Student: A tryptophan stands out on one helix of this target, an ArsR family transcriptional regulator, and I have a nanobody to mutate against it.

The target is: MHEDVEEKIVCLLEEILKWIRFQGWRNVKDVLIDVLTDDLSKLIYHYSDGRSSREIAQKVSVSHVTVLRYWRKWAKVGIVEPIRVGGGTRYRKMFELEDFGIEVPEMEKEAEA

The starting nanobody is: QVQLQESGGGLVQAGGSLRLSCAASGSTSNIYFMGWYRQAPGKQRELVAAINSGGNTYYANSVKGRFTISRDNAANTVYLQMNSLKPEDTAVYYCNVRTYNDDGRTVHYWGQGTQVTVSS

Predicted starting complex, target first:
Amino acid sequence: MHEDVEEKIVCLLEEILKWIRFQGWRNVKDVLIDVLTDDLSKLIYHYSDGRSSREIAQKVSVSHVTVLRYWRKWAKVGIVEPIRVGGGTRYRKMFELEDFGIEVPEMEKEAEA
Amino acid sequence: QVQLQESGGGLVQAGGSLRLSCAASGSTSNIYFMGWYRQAPGKQRELVAAINSGGNTYYANSVKGRFTISRDNAANTVYLQMNSLKPEDTAVYYCNVRTYNDDGRTVHYWGQGTQVTVSS
Repeated sequence: MHEDVEEKIVCLLEEILKWIRFQGWRNVKDVLIDVLTDDLSKLIYHYSDGRSSREIAQKVSVSHVTVLRYWRKWAKVGIVEPIRVGGGTRYRKMFELEDFGIEVPEMEKEAEA
Repeated sequence: QVQLQESGGGLVQAGGSLRLSCAASGSTSNIYFMGWYRQAPGKQRELVAAINSGGNTYYANSVKGRFTISRDNAANTVYLQMNSLKPEDTAVYYCNVRTYNDDGRTVHYWGQGTQVTVSS
């Protein structure tokens, strides 16, 4: 009977949802750690809060092309989302690093020891 | 603009309970995150518990099983039920609310903080 199959499908979906919820927070942290491997990537990600690539580039002292390269990489792994601002496309972080115990590095001046 | 009103802190003996509340008012339709941070003297601020617009919750390991976060969407209010309190839970607790503004930018709002003191 179709009724028995539908009950089994619902039960399996419920079990899958339990596994997704259990792994959700840990999976996000693991991805962030694996992808944001240095201070520069963490800073660029942190400042990707709706700012333009040029605003971020000025703030962390890199080229805006460098910011765009990071955004493309992060969009592929699903930790940033596209947004439309003033006819252009920016990418916005989906997660706050502090929420996952990942420290945001301090920006350092070049001439410092 | 979002305004936050926190309440519910105070002094309690170890093993006791407190319930914190944080009511959000103003432009609340774009809230996607409500949560509680705490900061003890000489320590960095830490996220204690959070709830997103989809109802997913997070708890710091130090409070799992003792603290429960919940929200009342109609009142735009988040609650933190704190049971089995320990002296190490002593801190200023801050409500944090996050929105997206009209330009799509993330905006954080912070409460003024409420002191929780747990005596041994």

Tutor: Every structure and effect here is predicted, with no binding measurements behind it. Residues are numbered sequentially along each chain, without an antibody numbering scheme. Each variant is compared with the reference, the best design so far.

Student: Is T106S, in CDR3, a gain-of-affinity mutation?

Tutor: No, predicted affinity is about unchanged. The starting nanobody has no reliable placement on the target, and removing a methyl group doesn't supply one.

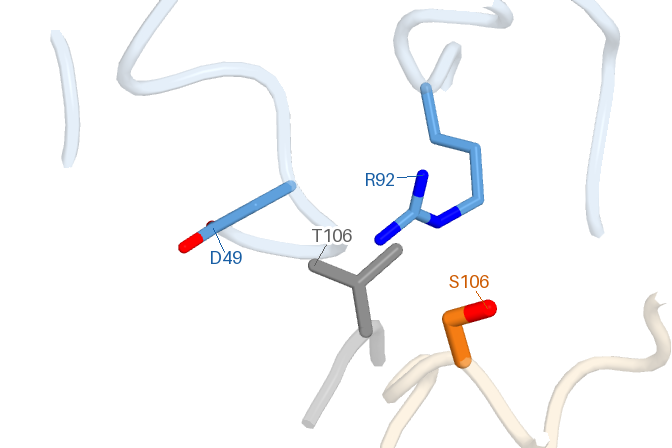
T106S near target D49 and R92, with the old side chain gray, the new one orange and target residues blue. Each close-up shows one of several predicted models, with close polar atoms joined by dashes; the text follows the consensus of the predictions, so the two can differ.

Student: Is N56S+Y58V, in CDR2, an improvement or a regression?

Tutor: A large predicted improvement, and our new reference. A defined pose appears, with V58 against target W25 and S56 grazing target R21. A compact hydrophobic side chain plausibly suits the tryptophan ring, though either mutation could be responsible.

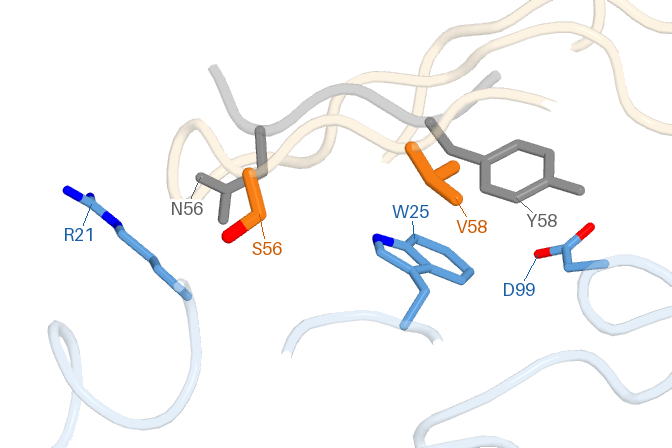
Y58V and N56S with target R21, W25 and D99.

Student: Could Y100W cost the binder some grip?

Tutor: Yes, the modelled grip loosens greatly. In CDR3, Y100 lies against target R92 and hydrogen-bonds to target E81. Tryptophan keeps the packing but loses that bond, so the missing hydroxyl or the larger ring may be responsible.

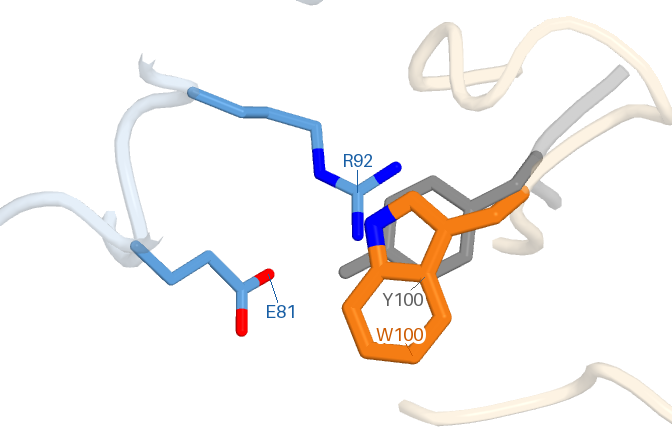
Y100W with target E81 and R92.

Student: I'm worried F33L+G104D might wreck binding. Should I be?

Tutor: Yes, binding is predicted to worsen sharply, with no clear pose left. F33, in CDR1, only brushes target W25 and D99, while the backbone of CDR3's G104 hydrogen-bonds to target R92. A side chain there might disturb that bond, but the two effects can't be separated.

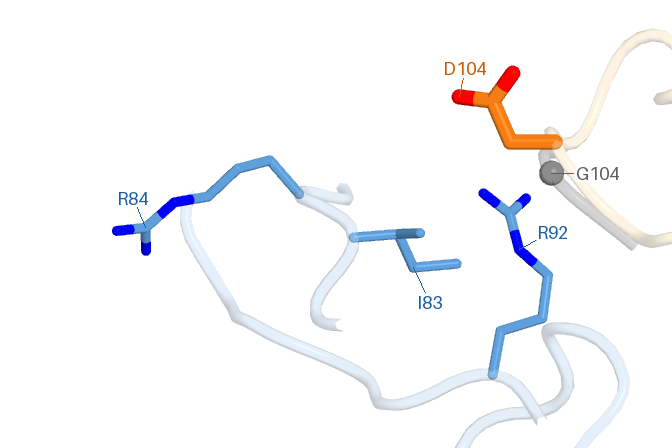
G104D with target I83, R84 and R92.

Student: Does Y100F+G104L+R105Y gain affinity?

Tutor: No, predicted affinity plunges and the pose becomes uncertain. Gone are the hydroxyl that bonds to target E81, the flexible glycine, and CDR3's R105, which rests on target R51 and forms a salt bridge with target E55. Any of these could matter.

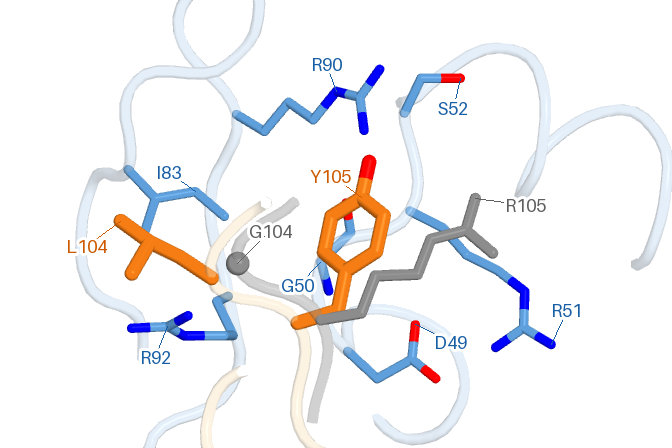
R105Y and G104L, overlaid on the reference pose, with target D49, R51, I83 and R92.

Student: Is F33I+G54F+T106V a step forward or back?

Tutor: A long step back in the model, with no settled pose. The backbones of CDR2's G54 and of T106 hydrogen-bond to target R21 and D49 respectively. The new residues could in principle keep such bonds, so crowding or altered loop shape is only a guess.

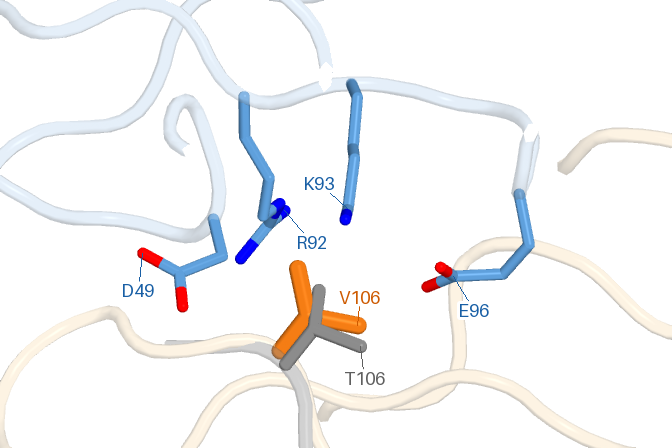
T106V with target D49, R92, K93 and E96.

Student: Might T106Q loosen the grip?

Tutor: No, the predicted grip tightens greatly, and this becomes the reference. The pose shifts, retaining the backbone bond to target D49. Glutamine adds packing against target D49 and R92, and hydrogen-bonds to both the backbone and side chain of target K93. Its longer arm and amide apparently reach partners that threonine cannot.

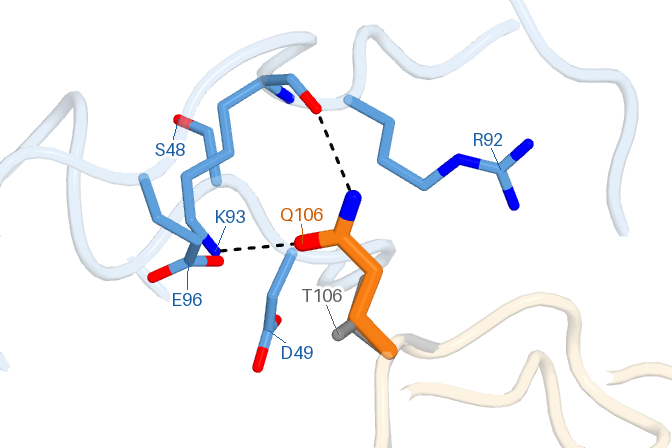
T106Q with target D49, R92 and K93.

Student: Should I worry about F33V+S56N+G104Y?

Tutor: Yes, predicted binding is far weaker, and no reliable pose remains. In the reference, F33 grazes target D99, S56 sits against target K18, and G104 bonds to target R92. Replacing the glycine is again a suspect, but never on its own.

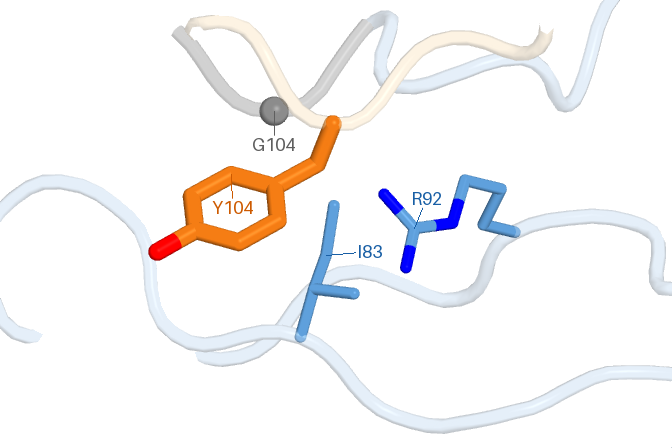
G104Y with target I83 and R92.

Student: Does N101D+D102S, in CDR3, raise affinity?

Tutor: No, computed affinity drops steeply. Neither position holds a lasting target contact, before or after. Elsewhere, Q106 trades a hydrogen bond to target K93 for packing, and framework Y37 leaves target E98. Moving the negative charge may act indirectly, through the loop's shape.

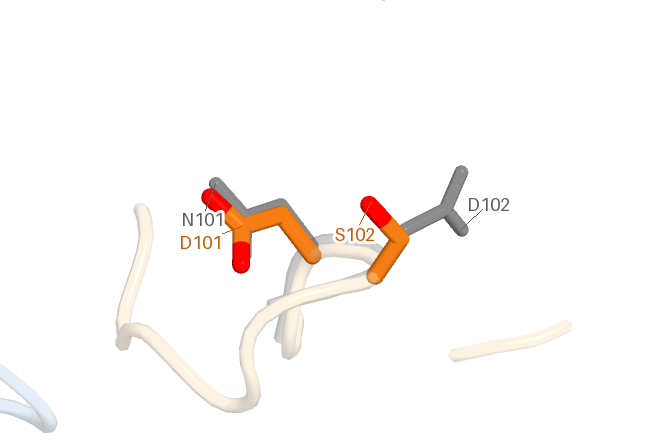
N101D and D102S, with no target residue near enough to draw.

Student: Improvement or regression for S56D+Y100F+R105N?

Tutor: A large predicted regression, leaving the pose unresolved. The three original residues pack against target K18, R92 and R51 respectively. Phenylalanine keeps a ring, while the other mutations make the binder more negative; I can't assign the loss to one.

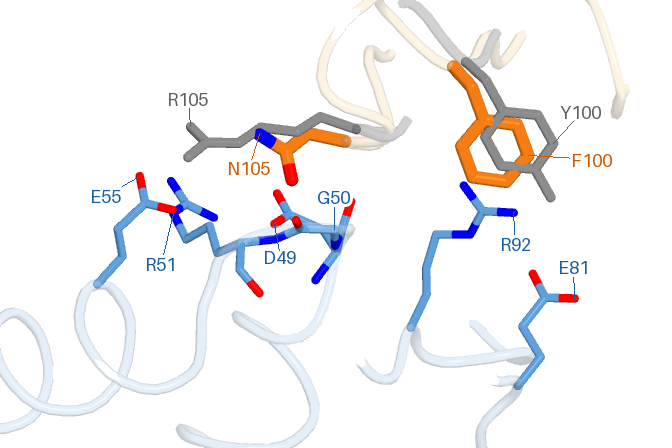
Y100F and R105N, overlaid on the reference pose, with target D49, R51, E81 and R92.

Student: Could V58F+Q106T cost some grip?

Tutor: Yes, a great deal in the model, and the pose moves. V58 contacts target R21 and W25, whereas F58 keeps only W25. Threonine retains just the backbone bond to target D49, giving up everything glutamine adds, which probably explains much of the loss.

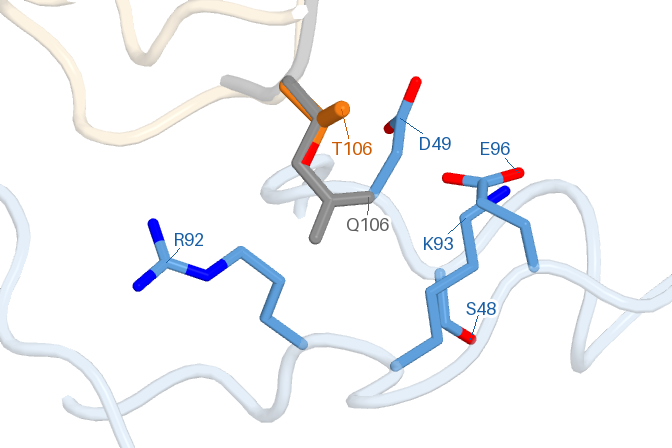
Q106T with target D49, R92 and K93.

Student: Is V58L+R98K+Q106S cause for concern?

Tutor: Yes, binding is expected to be much worse. In a shifted pose, L58 packs on target W25 and F100, and CDR3's K98 preserves arginine's packing on target E96 and salt bridge with target D99. Serine, like threonine, misses target K93 and R92, making it the likeliest cause despite some new packing elsewhere.

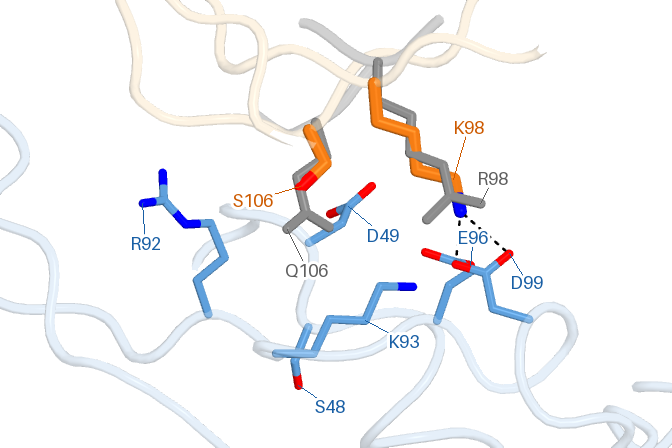
Q106S and R98K with target D49, K93, E96 and D99.

Student: Is S56N+Y100W+R105F a gain in affinity?

Tutor: No, predicted affinity falls heavily, with no dependable pose. Y100W is already costly alone in an earlier reference; here the positive charge at 105 and the serine beside target K18 go too.

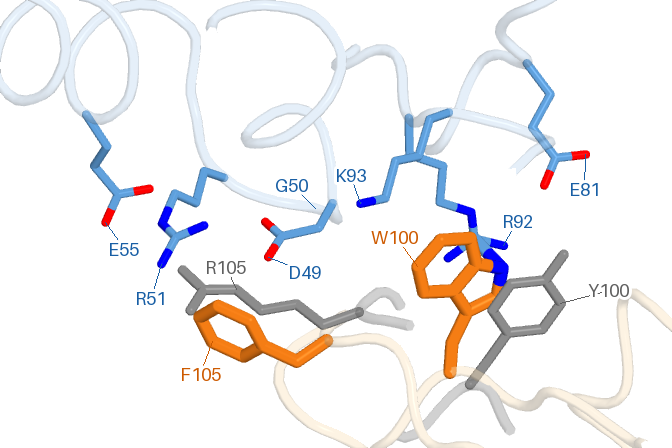
R105F and Y100W with target R51, E55, E81 and R92.

Student: Does T57I+N101D do better or worse?

Tutor: Neither; it is predicted to perform on par, so the reference stays. CDR2 position 57 swaps a glancing contact with target F22 for one with W19, and 101 still has no stable partner. Both seem peripheral.

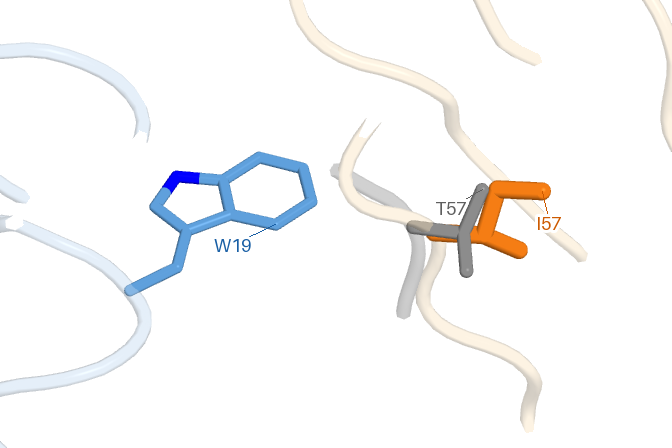
T57I with target W19.

Student: Could V58I+R105K weaken the hold?

Tutor: No, the modelled hold stays about the same, and so does the reference. Position 58 moves from target R21 and W25 to F22. Lysine packs against target D49 instead of R51, while remaining near R51's like charge. Keeping a branched hydrophobe and a positive charge appears sufficient.

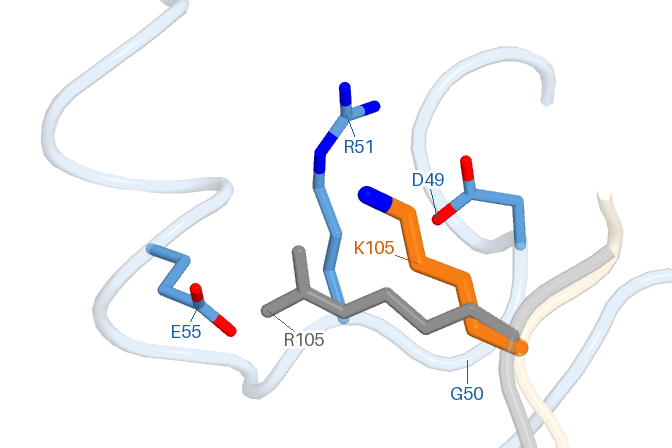
R105K with target D49, R51 and E55.

Student: Should R105E worry me?

Tutor: Yes, binding is predicted to suffer badly, and the pose is no longer clear. R105 lies against target R51, so reversing its charge looks attractive. But the target's acidic D49 and E55 are also nearby and may repel glutamate, which fits lysine being tolerated.

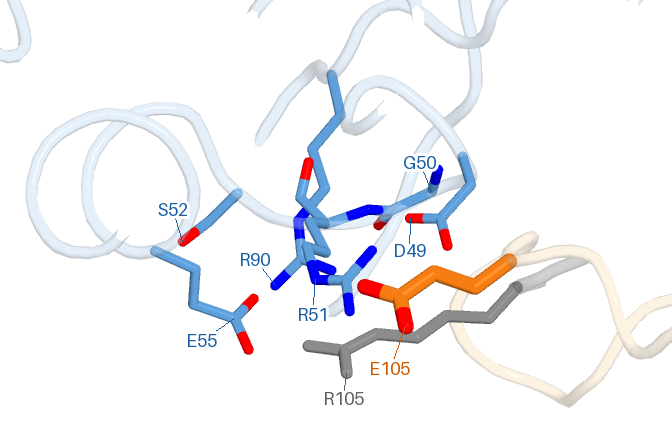
R105E, overlaid on the reference pose, with target D49, R51 and E55.

Student: Does T57E+Y100N+D103Q improve affinity?

Tutor: No, predicted affinity is lower. E57 still skims target F22. N100 contacts target I83 and hydrogen-bonds to R92, while CDR3 position 103 exchanges a light touch on target V85 for a backbone bond to R90. But the pose shifts: framework Y37 and R45 lose target E98, and binder R98 loses target E96. Those losses may outweigh the new contacts.

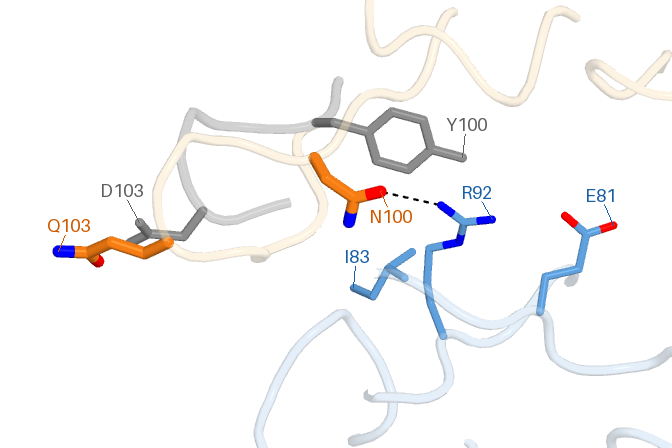
Y100N and D103Q with target E81, I83 and R92.

Student: Is G54D+N101D+D102S an improvement or a regression?

Tutor: A predicted improvement, and it becomes the reference. The pose shifts, position 54 loses its faint contact with target K18, and none of the three has a lasting partner. N101D+D102S alone does far worse, so G54D makes the difference in this combination, though the contacts don't show why.

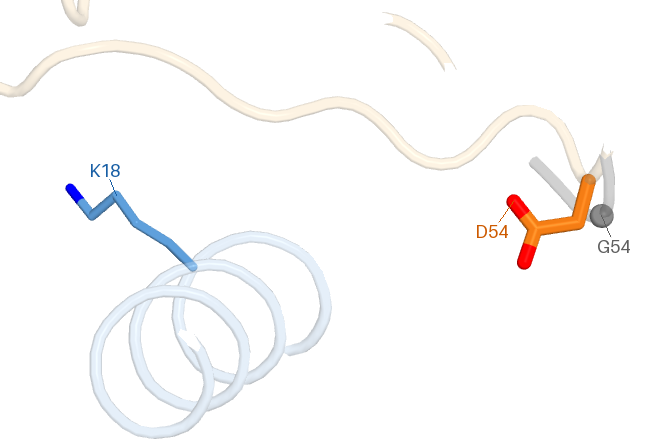
G54D with target K18.

Student: Which design is best overall?

Tutor: That one, carrying G54D+N56S+Y58V+N101D+D102S+T106Q. It has a confidently modelled interface and is predicted to bind far better than the start.

Its sequence is: QVQLQESGGGLVQAGGSLRLSCAASGSTSNIYFMGWYRQAPGKQRELVAAINSDGSTVYANSVKGRFTISRDNAANTVYLQMNSLKPEDTAVYYCNVRTYDSDGRQVHYWGQGTQVTVSS

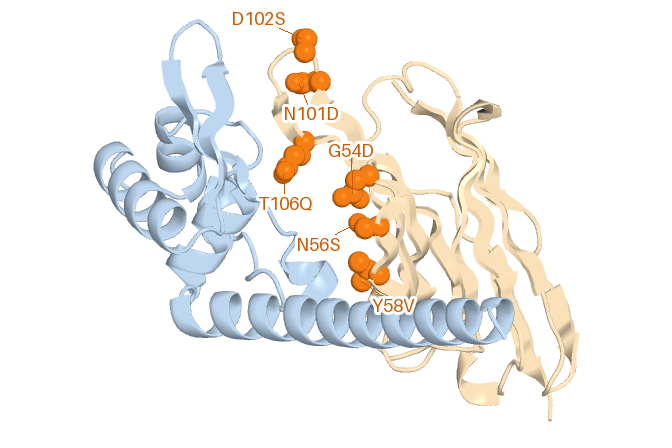
The final complex, with the target pale blue, the binder pale orange and side chains that differ from the start as orange spheres.

Student: So what does this target want from a binder?

Tutor: The predictions favor a CDR3 fitted against target D49, R92 and K93. That means glutamine at 106 for its reach and hydrogen bonds, tyrosine at 100 against R92, and probably glycine at 104. Position 105 prefers a positive charge, with arginine finally forming a salt bridge to target D49. In CDR2, a branched hydrophobe at 58 suits the aromatic patch around target W25, which framework L47 also covers.

The target's acidic residues find polar and basic partners: binder R98 and Y37 meet D99, R45 meets E98, H108 meets E96, and Q44 meets E103. Most of these are never mutated, so their importance is inferred from contacts.

The predictions argue against short side chains at 106, tryptophan at 100 and glutamate at 105. Replacing F33 or G104 also looks risky, though both change only alongside other mutations. Even positions without contacts need judging in combination, as 54, 101 and 102 show.